The target is a bacterial cytidine deaminase.

Target sequence: MAGSDPLVAAARAAREHAVCDFSHFKVGAALETDTGEIISGCNIENATYGLTVCAERVAIFKALSEGRRSFRRIAVVADTSAPTPPCGACRQIIWEFCGDIPVVIANLSEITATLRMNELLPLPFDKRLLGG

Starting minibinder sequence: RRTMREALEEVAETGTREEIVRTLRRIRDQLDRYMRENPGASYAQIRVLADLDFYANEFSDPRAFLRREILRQEIELLGEQYPDVMDNFEVDV

Here is the predicted structure of the unmutated complex.
Amino acid sequence: MAGSDPLVAAARAAREHAVCDFSHFKVGAALETDTGEIISGCNIENATYGLTVCAERVAIFKALSEGRRSFRRIAVVADTSAPTPPCGACRQIIWEFCGDIPVVIANLSEITATLRMNELLPLPFDKRLLGG
Amino acid sequence: RRTMREALEEVAETGTREEIVRTLRRIRDQLDRYMRENPGASYAQIRVLADLDFYANEFSDPRAFLRREILRQEIELLGEQYPDVMDNFEVDV
Repeated sequence: MAGSDPLVAAARAAREHAVCDFSHFKVGAALETDTGEIISGCNIENATYGLTVCAERVAIFKALSEGRRSFRRIAVVADTSAPTPPCGACRQIIWEFCGDIPVVIANLSEITATLRMNELLPLPFDKRLLGG
Repeated sequence: RRTMREALEEVAETGTREEIVRTLRRIRDQLDRYMRENPGASYAQIRVLADLDFYANEFSDPRAFLRREILRQEIELLGEQYPDVMDNFEVDV
């Protein structure tokens, strides 16, 4: 079932490239542009731990660095029975650059949840808060 | 000693910017030491450590405005997502 959605499939494929020699926990993400292009990423851990980058952030930063600016949904895939939603820092990044989009959360077998960003981050940090 | 969540909630409620940054860094350092002394780091520990580091750096800029509500929301999200780390790791702050 999850394999029939191209976005979930891309996130699952990207998950296999995870650089996670410390946790051994693979996460993949895929971001879809308004025109249907898919940009994917995986989690990348490093020895300091603190410079670890989540899969969602890799996908978003890759898309932005390629000049893409408009997105309509994101998928996140991990091998868990329960949903693995984005972490708090990734929720802030998704909100800033993608806005209130659907987040499709899946494992290797099925979609386990689909939530909108306004459900995941009810008090988002945005430029209105910077104005003080 | 308190849990990570309790310490973070307290400093978010009443702390100055400097106290918030100091507390985030103290907790980050204690978690980092624990992880180095106990090989087999979990994904949750790595994510929590990375988020502590991220927010300490974000709030350390003296030109930025302190946003308690954002920190409170972040603590809540970490607690929802990584309760084993947030509620079971004891810290000295």

All structures here are predicted, and every binding outcome is computed from them rather than measured.

Once R67N is introduced, the binder is predicted to be neither tighter nor weaker. Its Arg67, in helix 4, only grazes target Leu129, and asparagine makes no lasting contact, so there seems little to lose. The starting design remains the current lead.

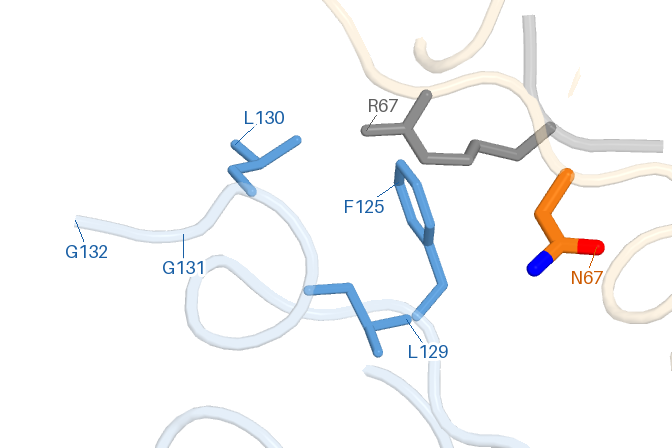
R67N beside target Phe125, Leu129 and Leu130, with the old side chain gray, the new one orange and target residues blue. In every panel, a dashed line is a polar contact in that particular model; the text goes by what most predictions agree on, which may be fewer bonds.

Swapping in D32K is expected to weaken binding. Binder Asp32, in helix 2, lightly brushes target Thr48 and Tyr49, yet after the charge reversal the binder cannot be placed reliably on the target. Such faint contacts do not explain the loss.

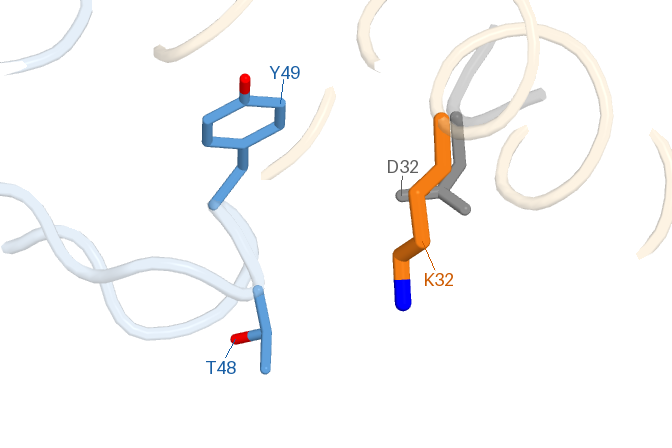
D32K near target Thr48 and Tyr49.

R47W, once assessed, underperforms the current lead in the prediction. Binder Arg47, in helix 3, lies near target Arg57, so removing its positive charge might look helpful. With tryptophan, however, no dependable binding mode emerges. The site may suit a long, flexible side chain despite the repulsion.

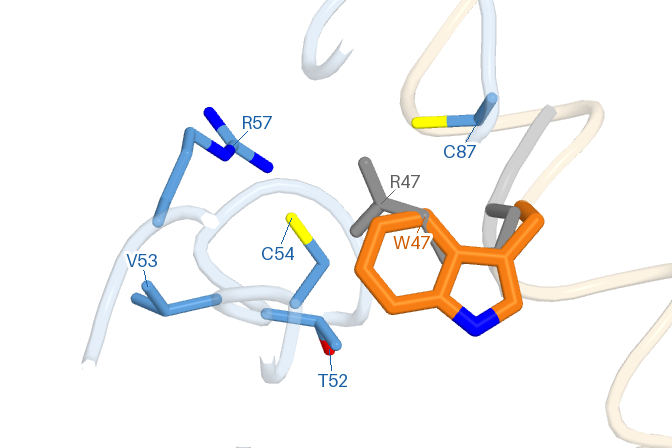
R47W among target Thr52, Cys54, Arg57 and Cys87.

At first pass, R67W+E74Q seems to hurt predicted binding. In helix 4, binder Glu74 rests against target Gly88 and hydrogen-bonds to the backbone of Ala89, while binder Arg67 hardly reaches the target. The mutant's placement is uncertain, and either mutation could be responsible.

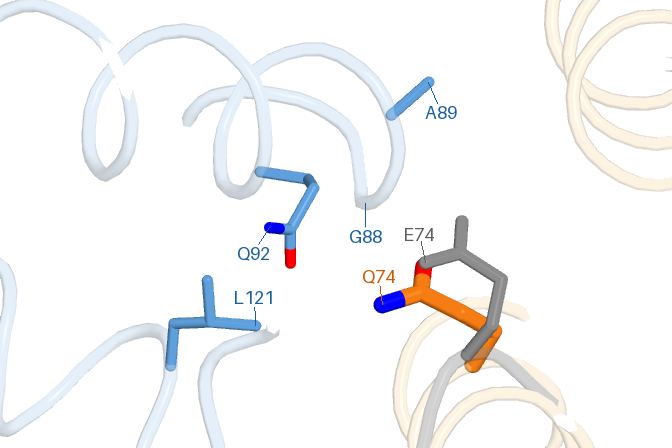
E74Q with target Gly88, Ala89, Gln92 and Leu121.

The binder bearing E58I+F65W is modelled to engage the target more tightly than the current lead does. In helix 3, Glu58 has no stable partner, whereas isoleucine lays a nonpolar surface against target Phe125. In the following binder loop, Phe65 skims target Leu130, while Trp65 forms a backbone-to-backbone hydrogen bond with target Leu129.

Elsewhere, binder Asp51 gains hydrogen bonds to the target backbone at Gly88 and Ala89, and binder Phe54 reaches target Gln92, although binder Ala50 and Glu74 lose some packing. The credit cannot be divided, and both mutations are carried forward.

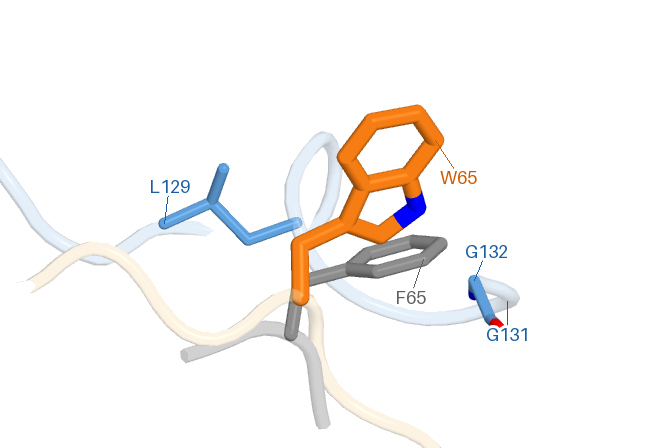
F65W near target Leu129, Gly131 and Gly132, with the old binder laid onto the new pose.

With D32N+S42Q+F54Y introduced, the binder becomes weaker in the prediction. Its positions 32 and 42 stay at the fringe of the interface. Phe54, in helix 3, nestles against target Ala89, Gln92 and Ile93, but tyrosine keeps only Ala89, and binder Asp51 loses its bonds to the target backbone. The added hydroxyl may fit poorly, though it is not tested alone.

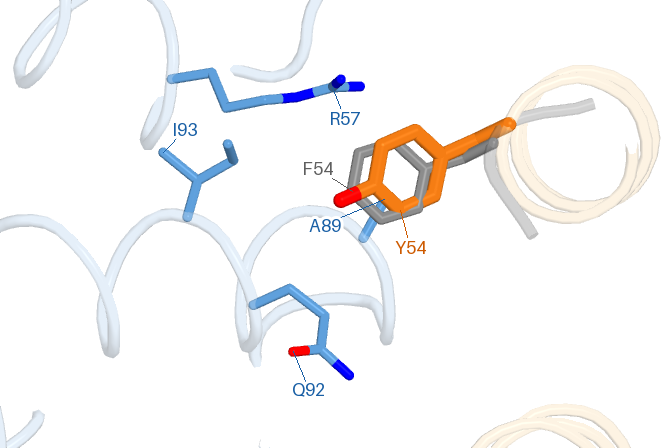
F54Y amid target Arg57, Ala89, Gln92 and Ile93.

Swapping in R36K+Y55E is predicted to leave a weaker binder. Arg36, in helix 2, hydrogen-bonds to the backbone of target Ala47, which lysine merely brushes. Tyr55, in helix 3, both leans on and hydrogen-bonds to target Gly88 and Gln92, whereas glutamate holds nothing steadily. Binder Ile58 and Ala64 also leave target Phe125. Both mutations plausibly contribute.

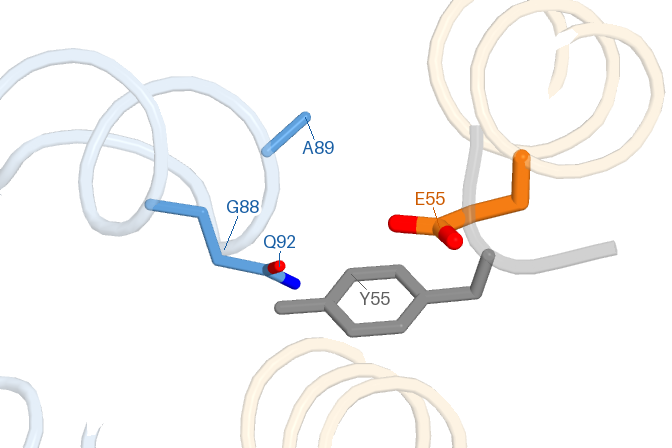
Y55E beside target Gly88, Ala89 and Gln92.

On assessment, W65K+R67Y+L77T is computed to outperform the current lead. Binder Lys65 keeps the main-chain hydrogen bond to target Leu129, which needs no particular side chain, and adds packing against Leu129 and Gly131. Binder Tyr67 gives up the contact that arginine makes with target Leu129, but neighbouring Leu66 gains one. In helix 4, Thr77 only skims target Gly88 and Arg91, where leucine sits snugly.

Two of the mutated positions thus lose contact even as the design improves. All three mutations pass into the new lead.

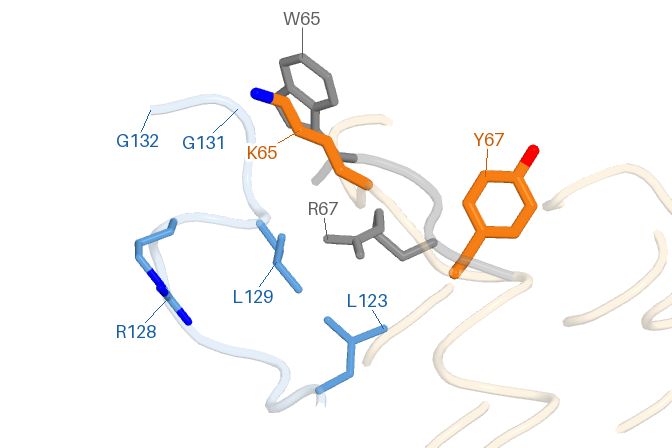
W65K+R67Y with target Leu123, Arg128, Leu129 and Gly131.

A quick look at R47F+Q73D+Q81F suggests severe damage to predicted binding. In helix 4, Gln73 hydrogen-bonds to the backbone of target Leu123, and Gln81 to that of target Pro85 and Pro86. Neither replacement side chain can donate such bonds. The binder also loses Arg47, near target Arg57, and finds no convincing position, so the causes remain entangled.

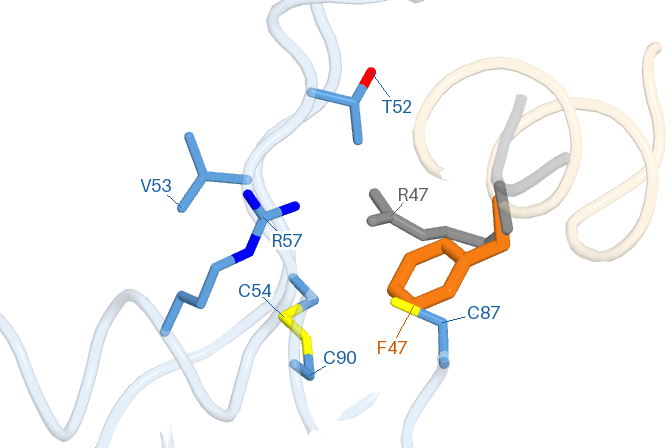
R47F surrounded by target Thr52, Cys54, Arg57, Cys87 and Cys90.

The binder bearing D51E+F54N+A64G is predicted to engage far less tightly than the current lead. The longer Glu51 keeps the hydrogen bond to target Ala89 but loses the one to Gly88. Binder Asn54 retains only a trace of the ring's packing, and Gly64, in the loop, lacks alanine's contact with target Phe125. Lost nonpolar surface and poorer hydrogen bonding probably combine.

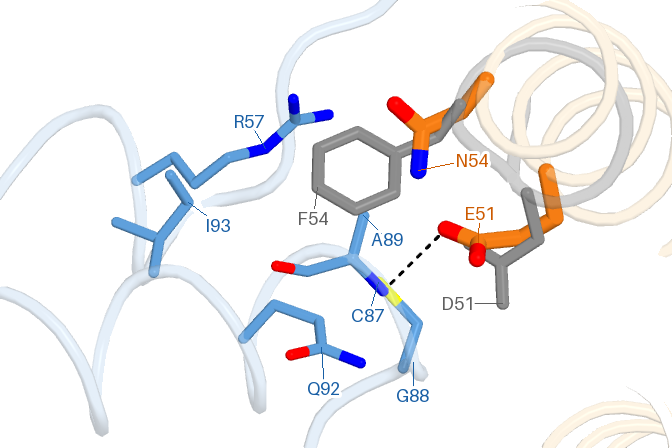
D51E+F54N near target Cys87, Gly88, Ala89, Gln92 and Ile93.

Once D51Y+R63M+K65M is introduced, the modelled binder becomes far weaker. In the lead's loop, Arg63 lies against target Leu130, and Lys65 against target Leu129 and Gly131. The mutant has no trustworthy placement. One suspect is bulky tyrosine replacing binder Asp51, whose compact carboxylate suits the backbone NH groups of target Gly88 and Ala89.

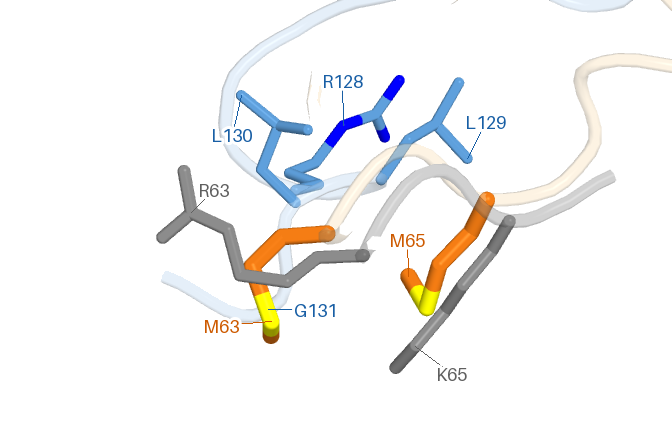
R63M+K65M alongside target Arg128 through Gly131.

Swapping in R63F+I70T is expected to loosen the binder's hold. Its Phe63 scarcely reaches target Leu130, which arginine rests on. In helix 4, Ile70 sits against target Leu123 and Phe125, while the smaller, polar threonine makes only glancing contacts. Binder Lys65 loses packing too, so thinner coverage of this hydrophobic stretch is a likely cause.

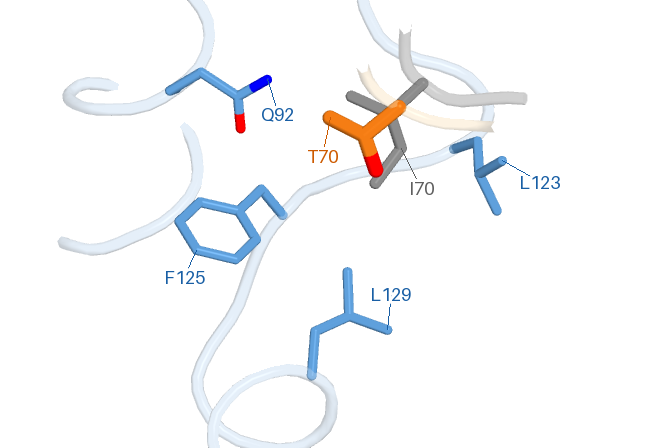
I70T facing target Gln92, Leu123, Phe125 and Leu129.

When assessed, I46G+F54Y falls short of the current lead in predicted binding. Ile46, in helix 3, contacts target Glu45, Tyr49 and Thr52; glycine loses all of these and generally destabilizes helices. Binder Tyr54 again misses target Ile93. New contacts from binder Arg47 to target Thr52 and Cys87 apparently do not compensate.

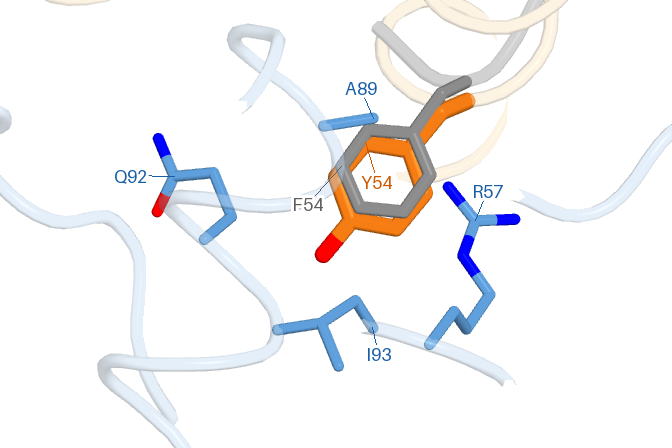
F54Y with target Arg57, Ala89, Gln92 and Ile93.

At first pass, K65W seems to hurt computed binding. Tryptophan in the binder loop still hydrogen-bonds to the backbone of target Leu129, keeps the packing with Leu129 and Gly131, and even adds Leu130. The contacts therefore do not explain the result, but this lone reversion shows that lysine is preferred in this background.

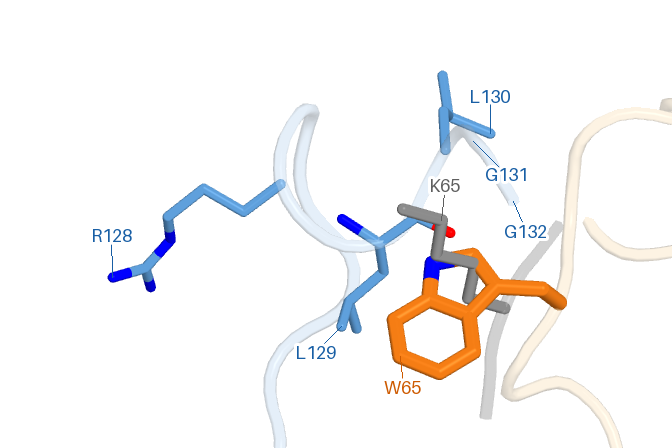
K65W beside target Arg128 through Gly132.

The binder bearing Y43N+R47Q+F54Q is expected to hold the target far less tightly than the current lead does. Helix 3 loses the ring of Tyr43, which meets target Phe25 and Val27, and that of Phe54, which meets target Ala89, Gln92 and Ile93. It also loses Arg47's charge. No reliable complex forms in the model, perhaps because polar amides cannot replace aromatic packing.

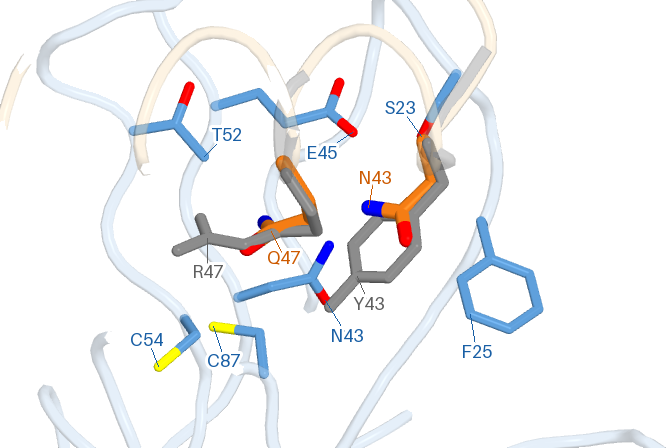
Y43N+R47Q near target Ser23, Phe25, Glu45, Thr52 and Cys87.

Once Q81F is introduced alone, predicted binding becomes far weaker. Phenylalanine still touches target Pro85 but cannot make glutamine's hydrogen bonds to the backbone of Pro85 and Pro86. Those carbonyls appear to need a donor, and this loss could by itself account for the poor showing of R47F+Q73D+Q81F.

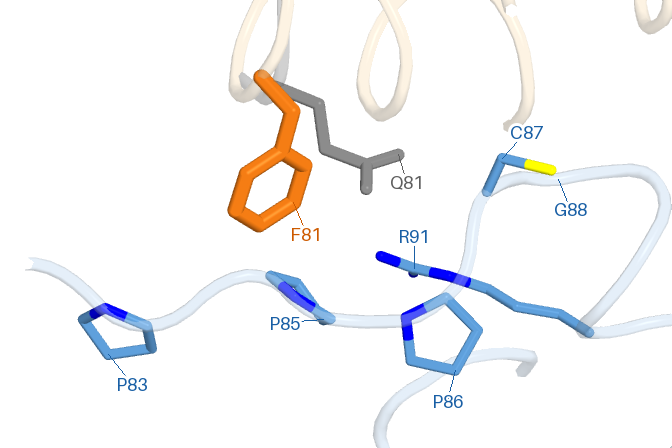
Q81F next to target Pro85, Pro86, Cys87 and Arg91.

Swapping in I70Y is predicted to give a stronger binder. Tyrosine keeps isoleucine's contacts with target Leu123 and Phe125 and extends to Leu129. Binder Tyr55 also gains contact with target Phe125, giving up its hold on Gly88 and its packing against Gln92. The larger ring probably covers the hydrophobic patch better, consistent with the decline when threonine sits here. This mutant becomes the current lead.

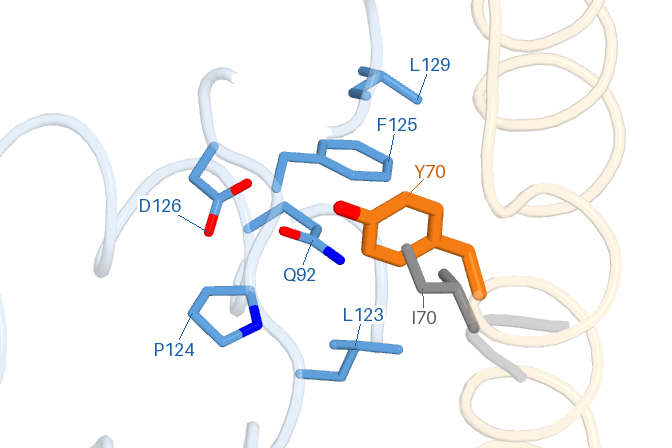
I70Y among target Leu123, Phe125 and Leu129.

Assessed against that lead, T77Q underperforms by a wide predicted margin. Binder Thr77 only grazes target Gly88 and Arg91, whereas glutamine settles against Arg91. The added contact does not explain the drop, and size alone is a doubtful reason, since earlier leads accommodate leucine here.

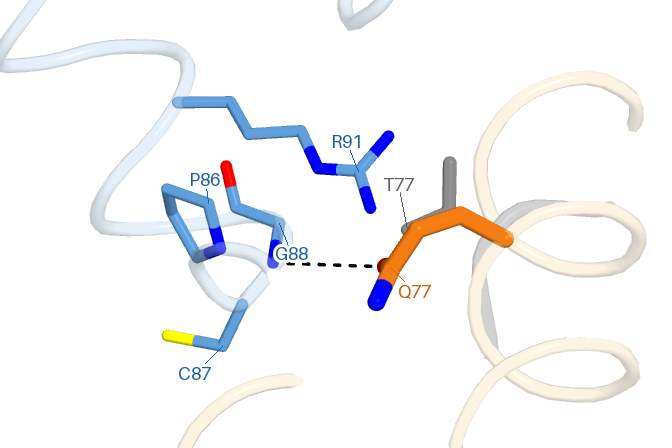
T77Q with target Pro86, Cys87, Gly88 and Arg91.

A quick look at Q45K+A50K+K65W points to a large loss of predicted binding. In helix 3, position 45 has no steady contact before or after. Binder Ala50 just brushes target Gly50, while lysine reaches target Thr52 and brings a positive charge near Arg57. Binder Trp65 lies along target Leu129 to Gly131 but lacks lysine's backbone hydrogen bond. Repulsion may add to the cost of tryptophan, although binder Arg47 moves away from target Arg57 in this mutant.

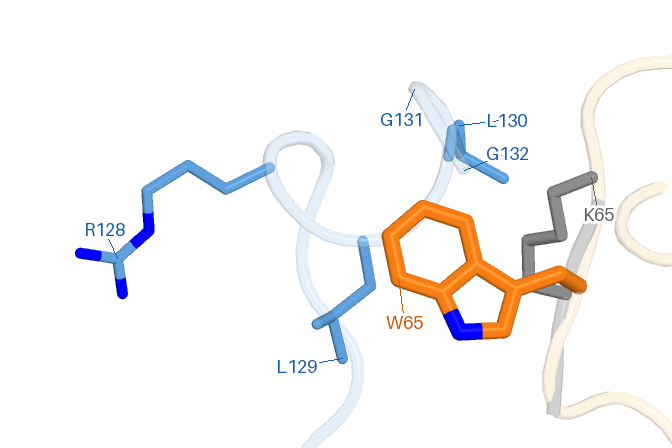
K65W near target Leu129, Leu130 and Gly131.

The best design overall is the lead obtained with I70Y. It differs from the start by E58I+F65K+R67Y+I70Y+L77T and is predicted to bind far better, with a confidently modelled interface.

Final sequence: RRTMREALEEVAETGTREEIVRTLRRIRDQLDRYMRENPGASYAQIRVLADLDFYANIFSDPRAKLYREYLRQEIETLGEQYPDVMDNFEVDV

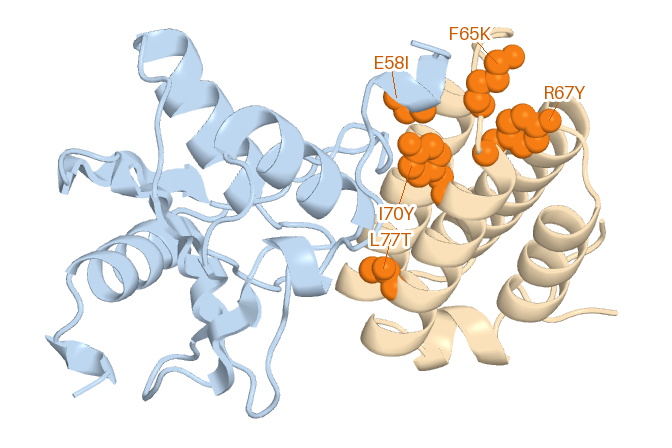
The whole final complex, with the target pale blue, the binder pale orange and side chains that differ from the start as orange spheres.

The predictions favor a binder that covers the target's hydrophobic stretch of Leu123, Phe125, Leu129 and Leu130. Single mutations support tyrosine over isoleucine at binder position 70 and lysine over tryptophan at 65, while nonpolar Ile58 has support only as part of a pair. They also favor polar side chains matched to the target backbone: most clearly binder Gln81 for target Pro85 and Pro86, and, judging from combined mutations, binder Asp51 for target Gly88 and Ala89 and binder Gln73 for target Leu123.

With the same caution, they favor keeping the binder's aromatic Tyr43, Phe54 and Tyr55, along with its hydrophobic Ile46 and hydrogen-bonding Arg36 around target Tyr49. Binder Asp32, Arg47 and Thr77 look dispensable from their contacts, yet lysine, tryptophan and glutamine, respectively, each lower predicted binding. More broadly, the predictions argue against trading hydrogen bonds to the target backbone for bulk, replacing well-packed nonpolar side chains with small or polar ones and, more tentatively, adding positive charge near target Arg57.